# Tuning a nanobody against a bacterial glyoxalase-family protein

The most distinctive residue at this site is an arginine on a helix, its long, charged side chain set among leucines, alanines and a phenylalanine. It belongs to the target, a bacterial member of the glyoxalase/bleomycin resistance protein/dioxygenase superfamily. The binder is a 122-residue nanobody. All complexes here are computed models, and the binding outcomes drawn from them are predictions, not measurements.

Target sequence: MLNKVLLYARDPQQTSAFYQRYFGFAVHADDGDGIIELASAEGGAHLLIHQAAKSVKLGQVGVKLVFDVQDIEAFKLRSAALGLSFGSTHQADGYAFANAKDPDQNPVSISSRAFRTRA

Starting nanobody: QVQLQESGGGLVQPGGSLRLSCSASGSISGFDLLGWYRQALGKQRELVANISSEGRTAYIDSVKGRFTISRDNAKNMVYLQMNSLKPEDTAVYFCNALKLINRYIGNYNSYWGQGTQVTVSS

Predicted starting complex, target first:
């Protein structure tokens, strides 16, 4: 099973705060090994936040973190008033999604795909 | 417990203006977000505009440039200035306040007013 996703960060405290504020993570462990581990009460994989070396160019992987959100428009407006602007809402078959970037230019998305009804 | 009471709704012609007010029974400075929702007949309630404690605003696209949210912490008031009103703006408008739990935007206490009717009709 996929249990952990490790993110390299320029500023681990800033990146940790981003995922806590906007996506409901809490510090699960900060054991002094240089890795902040985040877990969500909503479940799912843990995030590991680790300091990037100064020479590493961040945001270079073709991977997107997707978060389940039922009401995309309300989430976008709350996030925008609190400092995170998502791009345009995209309509798909029975759901919607919108994209943003974390502080390290990693792509993130909010999506209602998990809540769509199927026949 | 904070009580919210809206006023300023009514009947207006297309192209007209209204200013909604929301009076709080206590301090609004402790809330992370103050907002206006609307609910048209037969539709779900939707967030229209909100404003943070730092004054940052956000609006749905259909009201940008026409609606302005503002707050007055000294008077414990929240306002929605609605200009260039259209028939599709017809709804009950609700004032809302959010207090975040552990500074997470998905976990909050929410407080609602009773609503005020806005009708845009010729």
């Amino acid at each position: 099973m996929l249990n952990k996703v490790l993110l390299y960060a320029r500023d681990p405290q800033q990146t940790s705060a981003f995922y806590q504020r906007y996506f409901g993570f809490a510090v699960h462990a900060d054991d002094g090994d240089g890795i902040i581990e985040l877990a969500s009460a909503e479940g799912g994989a843990h995030l590991l936040i680790h300091q990037a070396a100064k020479s590493v160019k961040l945001g270079q992987v073709g991977v997107k973190l997707v978060f389940d959100v039922q009401d995309i428009e309300a989430f976008k407006l709350r996030s925008a008033a609190l400092g995170l602007s998502f791009g345009s809402t995209h309509q798909a078959d029975g759901y919607a999604f919108a994209n943003a970037k974390d502080p390290d230019q990693n792509p993130v998305s909010i999506s209602s795909r998990a809540f769509r009804t199927r026949a | 417990q904070v009580q919210l009471q809206e006023s300023g709704g009514g009947l207006v012609q297309p192209g007209g203006s209204l200013r909604l007010s929301c009076s709080a029974s206590g301090s609004i400075s402790g809330f992370d977000l103050l907002g206006w929702y609307r609910q048209a007949l037969g539709k779900q309630r939707e967030l229209v505009a909100n404003i943070s404690s730092e004054g940052r605003t956000a609006y749905i696209d259909s009201v940008k440039g026409r609606f302005t949210i503002s707050r007055d912490n000294a008077k414990n008031m929240v306002y929605l200035q609605m200009n260039s009103l259209k028939p599709e703006d017809t709804a009950v408008y609700f004032c809302n306040a959010l207090k975040l739990i552990n500074r997470y935007i998905g976990n909050y206490n929410s407080y609602w007013g009773q609503g005020t009717q806005v009708t845009v009709s010729s």

Numbering is sequential along each chain, with no antibody scheme applied. At the start, that arginine, target R78, lies against binder L33 in CDR1 and Y108 in CDR3. The binder's CDR2 and framework residues L47 and I60 cover the area around target L77, while its CDR3 residues Y104 and I105 reach the target's R21 to G24 stretch. Each step mutates the template, meaning the best design so far.

## Step 1: R56M/A58V

For the R56M/A58V variant, predicted binding deteriorates sharply. In the template's CDR2, R56 rests against target A81 and G83, and A58 against target L77 and A80. The variant cannot be placed reliably, so its contacts are unknown. Valine may crowd the helix, or methionine may replace arginine poorly, but the pair cannot be separated. Neither is kept.

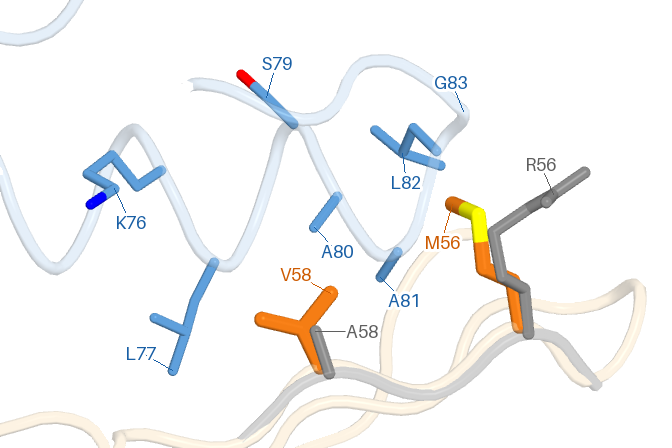
R56M/A58V laid onto the template's pose, with old side chains gray, new ones orange, and target residues, including L77, A80, A81 and G83, blue. Throughout, dashed lines are the polar contacts of just the one model drawn; the description keeps to bonds found in a majority of the models.

## Step 2: N50S

After N50S, the binder is expected to lose affinity relative to the template. N50, in CDR2, hydrogen-bonds to the backbone of target L77. Serine is also polar but shorter, so it may not reach the helix, although there is no dependable model of the variant to confirm this. The template stands.

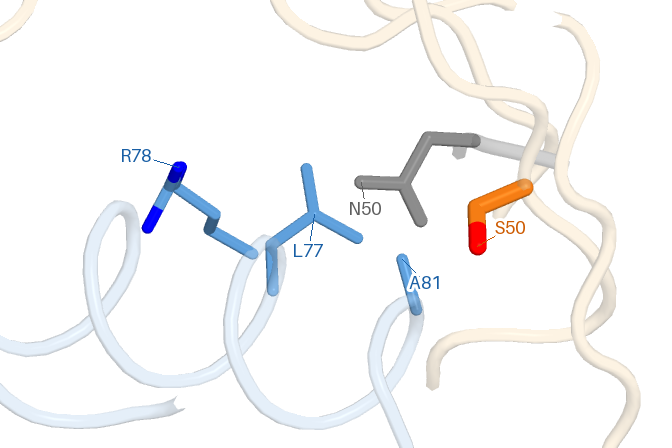
N50S beside target L77, R78 and A81.

## Step 3: I105V

If I105V is made, modelled binding is far poorer. Binder I105 makes a backbone-to-backbone hydrogen bond with target R21 and nestles among Y22, F75, S79 and L82. Valine keeps the branching but has one carbon fewer, which plausibly underfills this mostly hydrophobic pocket. The variant's pose is uncertain, and isoleucine stays.

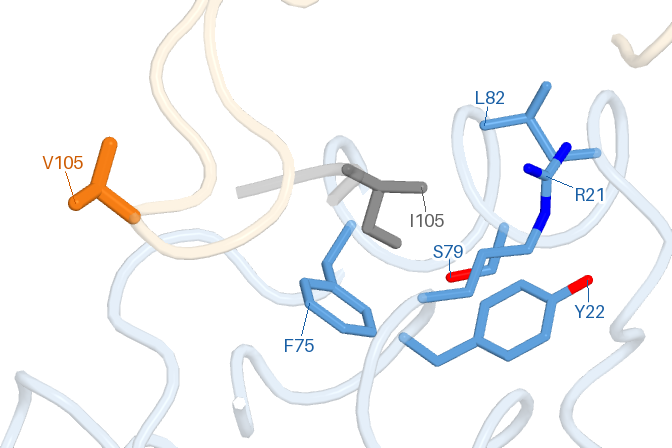
I105V laid onto the template's pose, among target R21, Y22, F75, S79 and L82.

## Step 4: S52R

Should the binder carry S52R, its affinity is predicted to fall steeply. S52, in CDR2, only grazes target A81 and L82. No convincing complex emerges with arginine, which may be too bulky here: light contact need not mean spare room. The mutation is dropped.

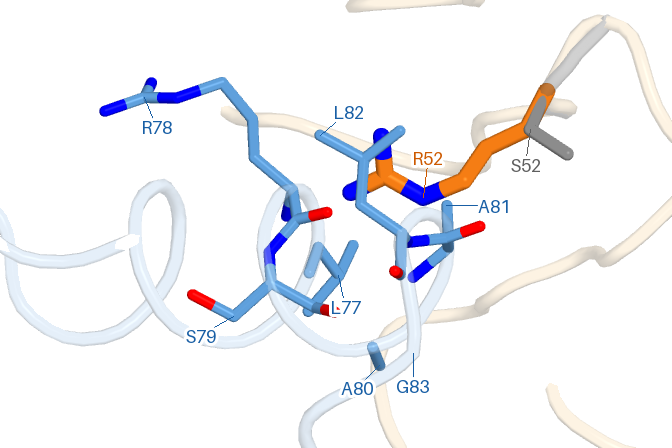
S52R superimposed on the template's pose, along target L77 to G83.

## Step 5: L98E/G106M

Variant L98E/G106M behaves as an improved binder in the predictions. Both positions are in CDR3. Where L98 hardly meets target R78, E98 forms a salt bridge with it. G106 has no stable contact, whereas M106 leans on target F75.

Both changes make chemical sense, pairing a carboxylate with a positive charge and a flexible nonpolar chain with an aromatic ring. Neither can take the credit alone, and both enter the template.

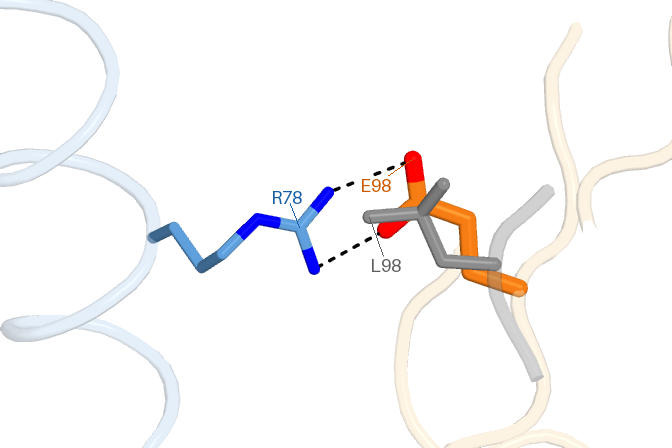
L98E next to target R78.

## Step 6: Y108W

For the Y108W variant, computed binding worsens greatly. The binder's tyrosine lies against target R78, a familiar pairing of aromatic ring and arginine. Tryptophan can pair that way too, but its larger ring system may not fit here. The variant has no trustworthy pose and is set aside.

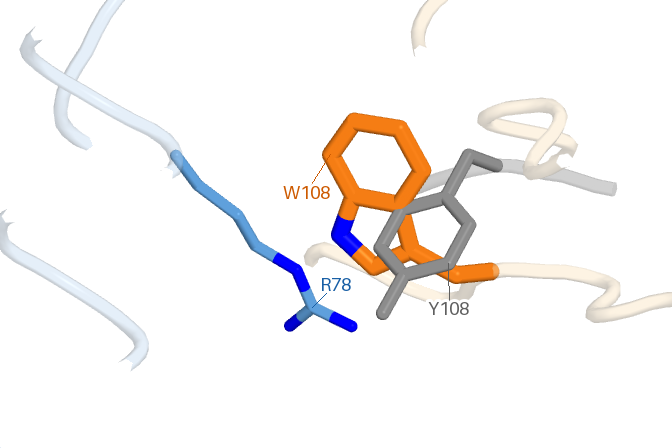
Y108W next to target R78.

## Step 7: L33W

After L33W, the binder shows a large predicted loss in affinity. In the current template, this CDR1 leucine makes a hydrophobic contact with target L82. The new contacts cannot be established, but a bulky indole could plausibly hold the two surfaces apart. Leucine is retained.

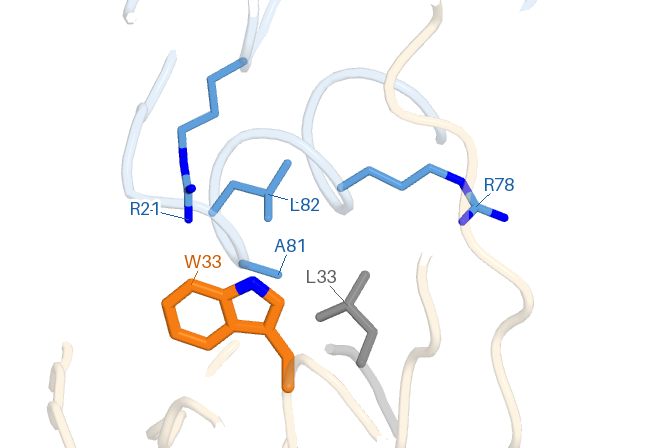
L33W near target R21, R78, A81 and L82.

## Step 8: I105L

If I105L is made, binding is expected to be much poorer. Binder I105 still occupies its pocket, now also resting against target R21 and making a backbone hydrogen bond to R78. Leucine has the same size and similar hydrophobicity, yet yields no reliable complex. Together with valine, this suggests that the pocket selects for shape as well as volume. The template is unchanged.

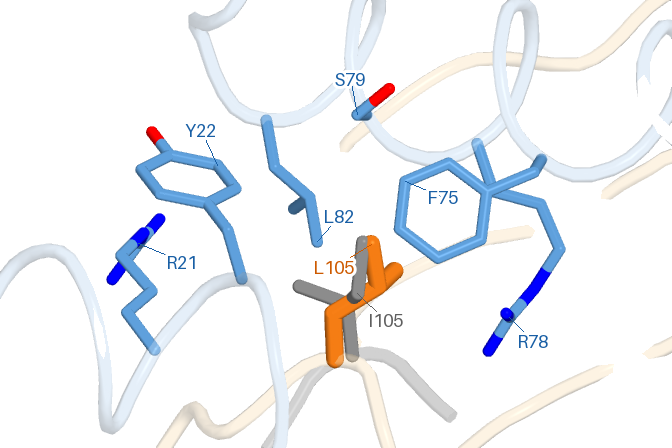
I105L among target R21, Y22, F75, R78, S79 and L82.

## Step 9: R103N

Should the binder carry R103N, its predicted affinity rises. R103, in CDR3, only brushes target R21, whereas N103 hydrogen-bonds to it. Replacing a positive charge near another arginine with a neutral amide probably eases repulsion while supplying a polar partner. Binder I105 loses its packing against R21, but the net result is favorable and N103 joins the template.

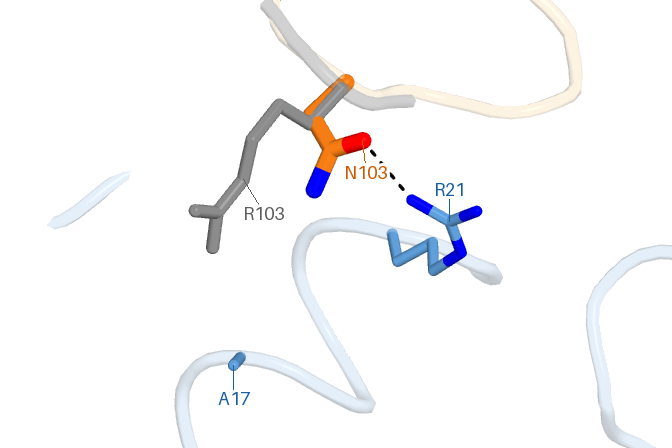
R103N with target A17 and R21.

## Step 10: L100F

Variant L100F is modelled as roughly equivalent to the template in binding. L100, in CDR3, skims target R21, R78 and L82, and phenylalanine settles more firmly against L82. Meanwhile, binder I105 regains packing with target R21 but loses it with R78 and S79. The gains and losses may simply cancel, and L100 stays.

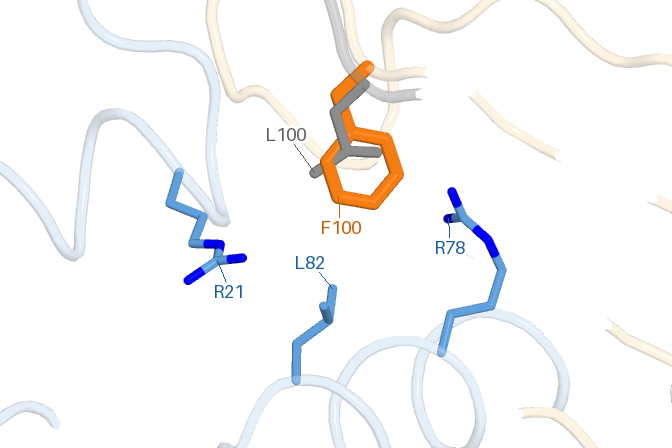
L100F near target R21, R78 and L82.

## Step 11: I105R

For the I105R variant, binding is predicted to deteriorate severely. The template's isoleucine sits among target Y22, F75, R78, S79 and L82. A long, charged side chain seems ill suited to a largely nonpolar pocket bordered by arginines, though the variant's placement is too uncertain to show what happens. It is not carried forward.

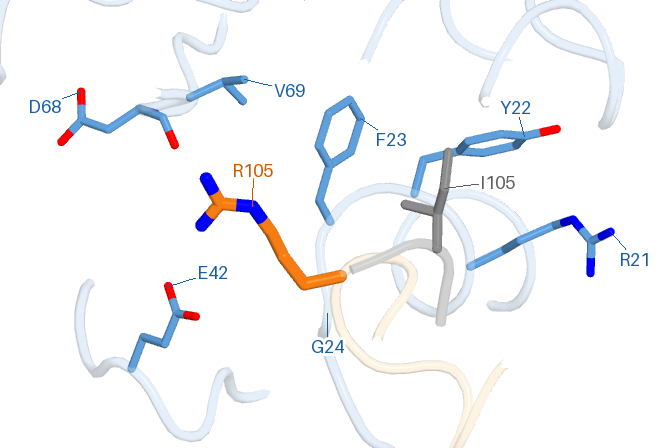
I105R laid onto the template's pose, with target residues including R21, Y22, F23, G24 and E42.

## Step 12: N103G/M106E

After N103G/M106E, the binder is expected to show a major loss in affinity. Glycine gives up the hydrogen bond from binder N103 to target R21. E106 keeps methionine's contact with target F75 and adds a salt bridge to R78, while binder I105 stops packing against R78.

The new salt bridge is evidently not enough. The cost could come from the lost hydrogen bond, a floppier CDR3, or a charge partly buried against phenylalanine. Both mutations are discarded.

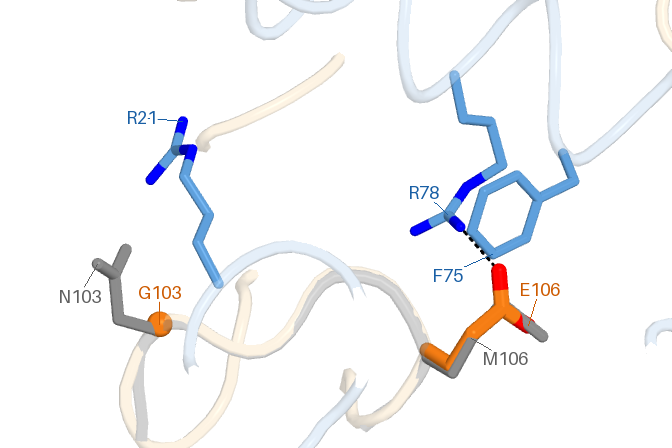
N103G/M106E with target R21, F75 and R78.

## Step 13: N50R/S52T

If N50R/S52T is made, computed binding is poorer. By now, binder N50 only lightly touches target L77, R78 and A81, while S52 hydrogen-bonds to the backbone of A81. In the variant, R50 presses against A81, but T52 lacks that hydrogen bond.

Binder L47 also loses target L77, and binder R56 loses A81, although I105 and M106 gain contact with target R21 and R78, respectively. The extra bulk in CDR2 may shift the binder, with neither mutation separately to blame. The template stands.

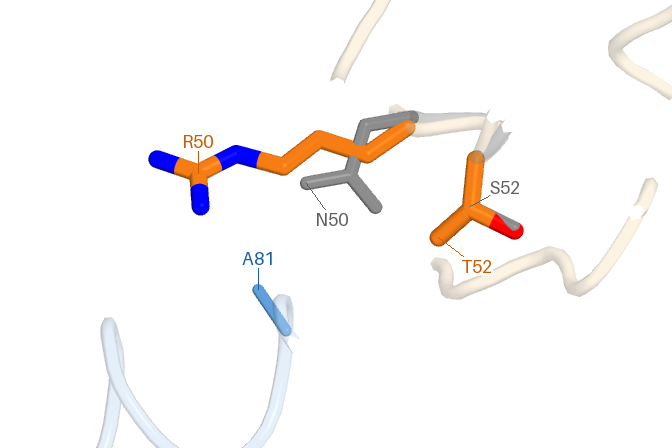
N50R/S52T beside target A81, with the old binder laid onto the new pose.

## Step 14: N50H

Should the binder carry N50H, its affinity is predicted to rise. Histidine replaces asparagine's glancing contacts with packing against target R78. A compact ring may fill a space that serine leaves empty, without arginine's length and charge. Elsewhere, binder A58 loses contact with target A80, and I105 trades packing against target R78 for R21. H50 enters the template.

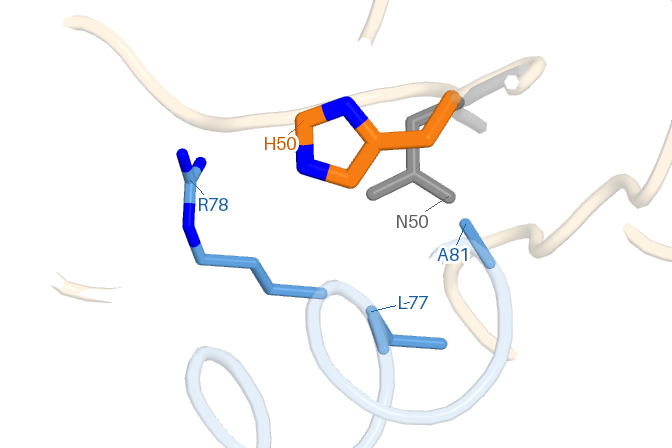
N50H beside target L77, R78 and A81.

## Step 15: Y108L

Variant Y108L behaves as a badly compromised binder in the predictions. Leucine scarcely reaches target R78, against which the tyrosine rests. Binder I105 gains packing with R78 but loses its backbone hydrogen bond to it. Since tryptophan also fares poorly, this position seems to need a flat ring of about tyrosine's size. Y108 stays.

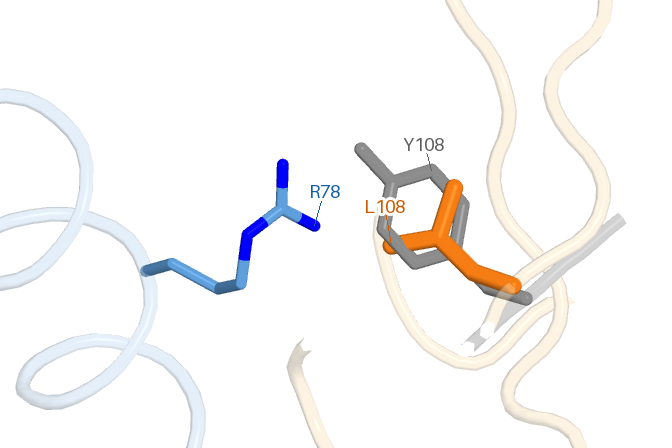
Y108L next to target R78.

## Step 16: A58G

For the A58G variant, predicted binding remains about the same. Removing this CDR2 methyl group ends its contact with target L77, and binder I60 loses L77 as well. However, binder H50 now lies against L77 and hydrogen-bonds to its backbone, which may compensate. The template keeps alanine.

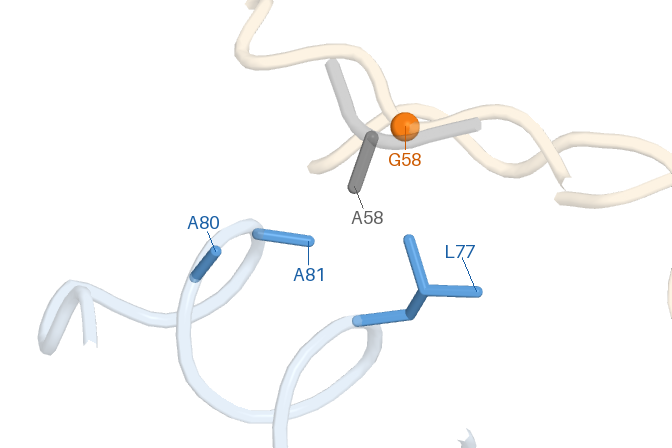
A58G near target L77, A80 and A81.

## What the target wants from a binder

The best design is the one from step 14, carrying N50H/L98E/R103N/G106M. It is predicted to bind far better than the starting nanobody, with moderate confidence in the modelled interface.

Final nanobody: QVQLQESGGGLVQPGGSLRLSCSASGSISGFDLLGWYRQALGKQRELVAHISSEGRTAYIDSVKGRFTISRDNAKNMVYLQMNSLKPEDTAVYFCNAEKLINNYIMNYNSYWGQGTQVTVSS

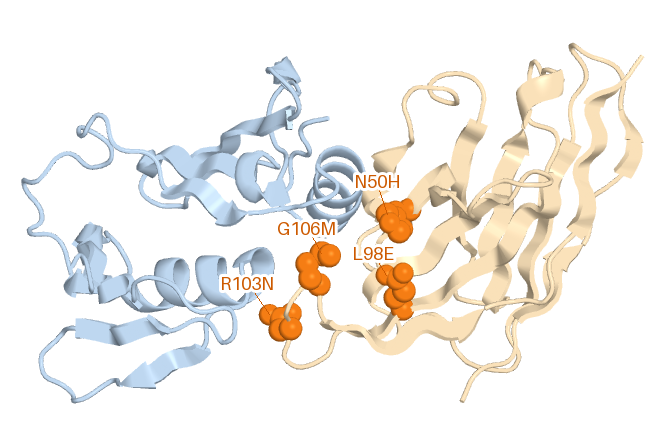
The whole final complex, with the target pale blue, the binder pale orange, and side chains that differ from the start as orange spheres.

The predictions favor surrounding target R78 with complementary side chains: leucine at binder position 33, histidine at 50, tyrosine at 108 and glutamate at 98. The glutamate's benefit is seen only together with methionine at 106, which covers target F75.

In the pocket lined by target Y22, F75 and L82, they strongly favor isoleucine at binder position 105 over valine, leucine or arginine. Opposite target R21, they prefer a neutral hydrogen-bonding asparagine at 103. Binder Y104, L47 and I60 also contribute contacts, but no substitutions test them.

Along the helix, the models favor keeping binder positions 52 and 58 small, with serine at the former and alanine or glycine at the latter. They argue against tryptophan at 33 or 108, leucine at 108 and arginine at 52. They also caution against judging a mutation by its new contact alone, since an added salt bridge or larger ring can come with losses elsewhere.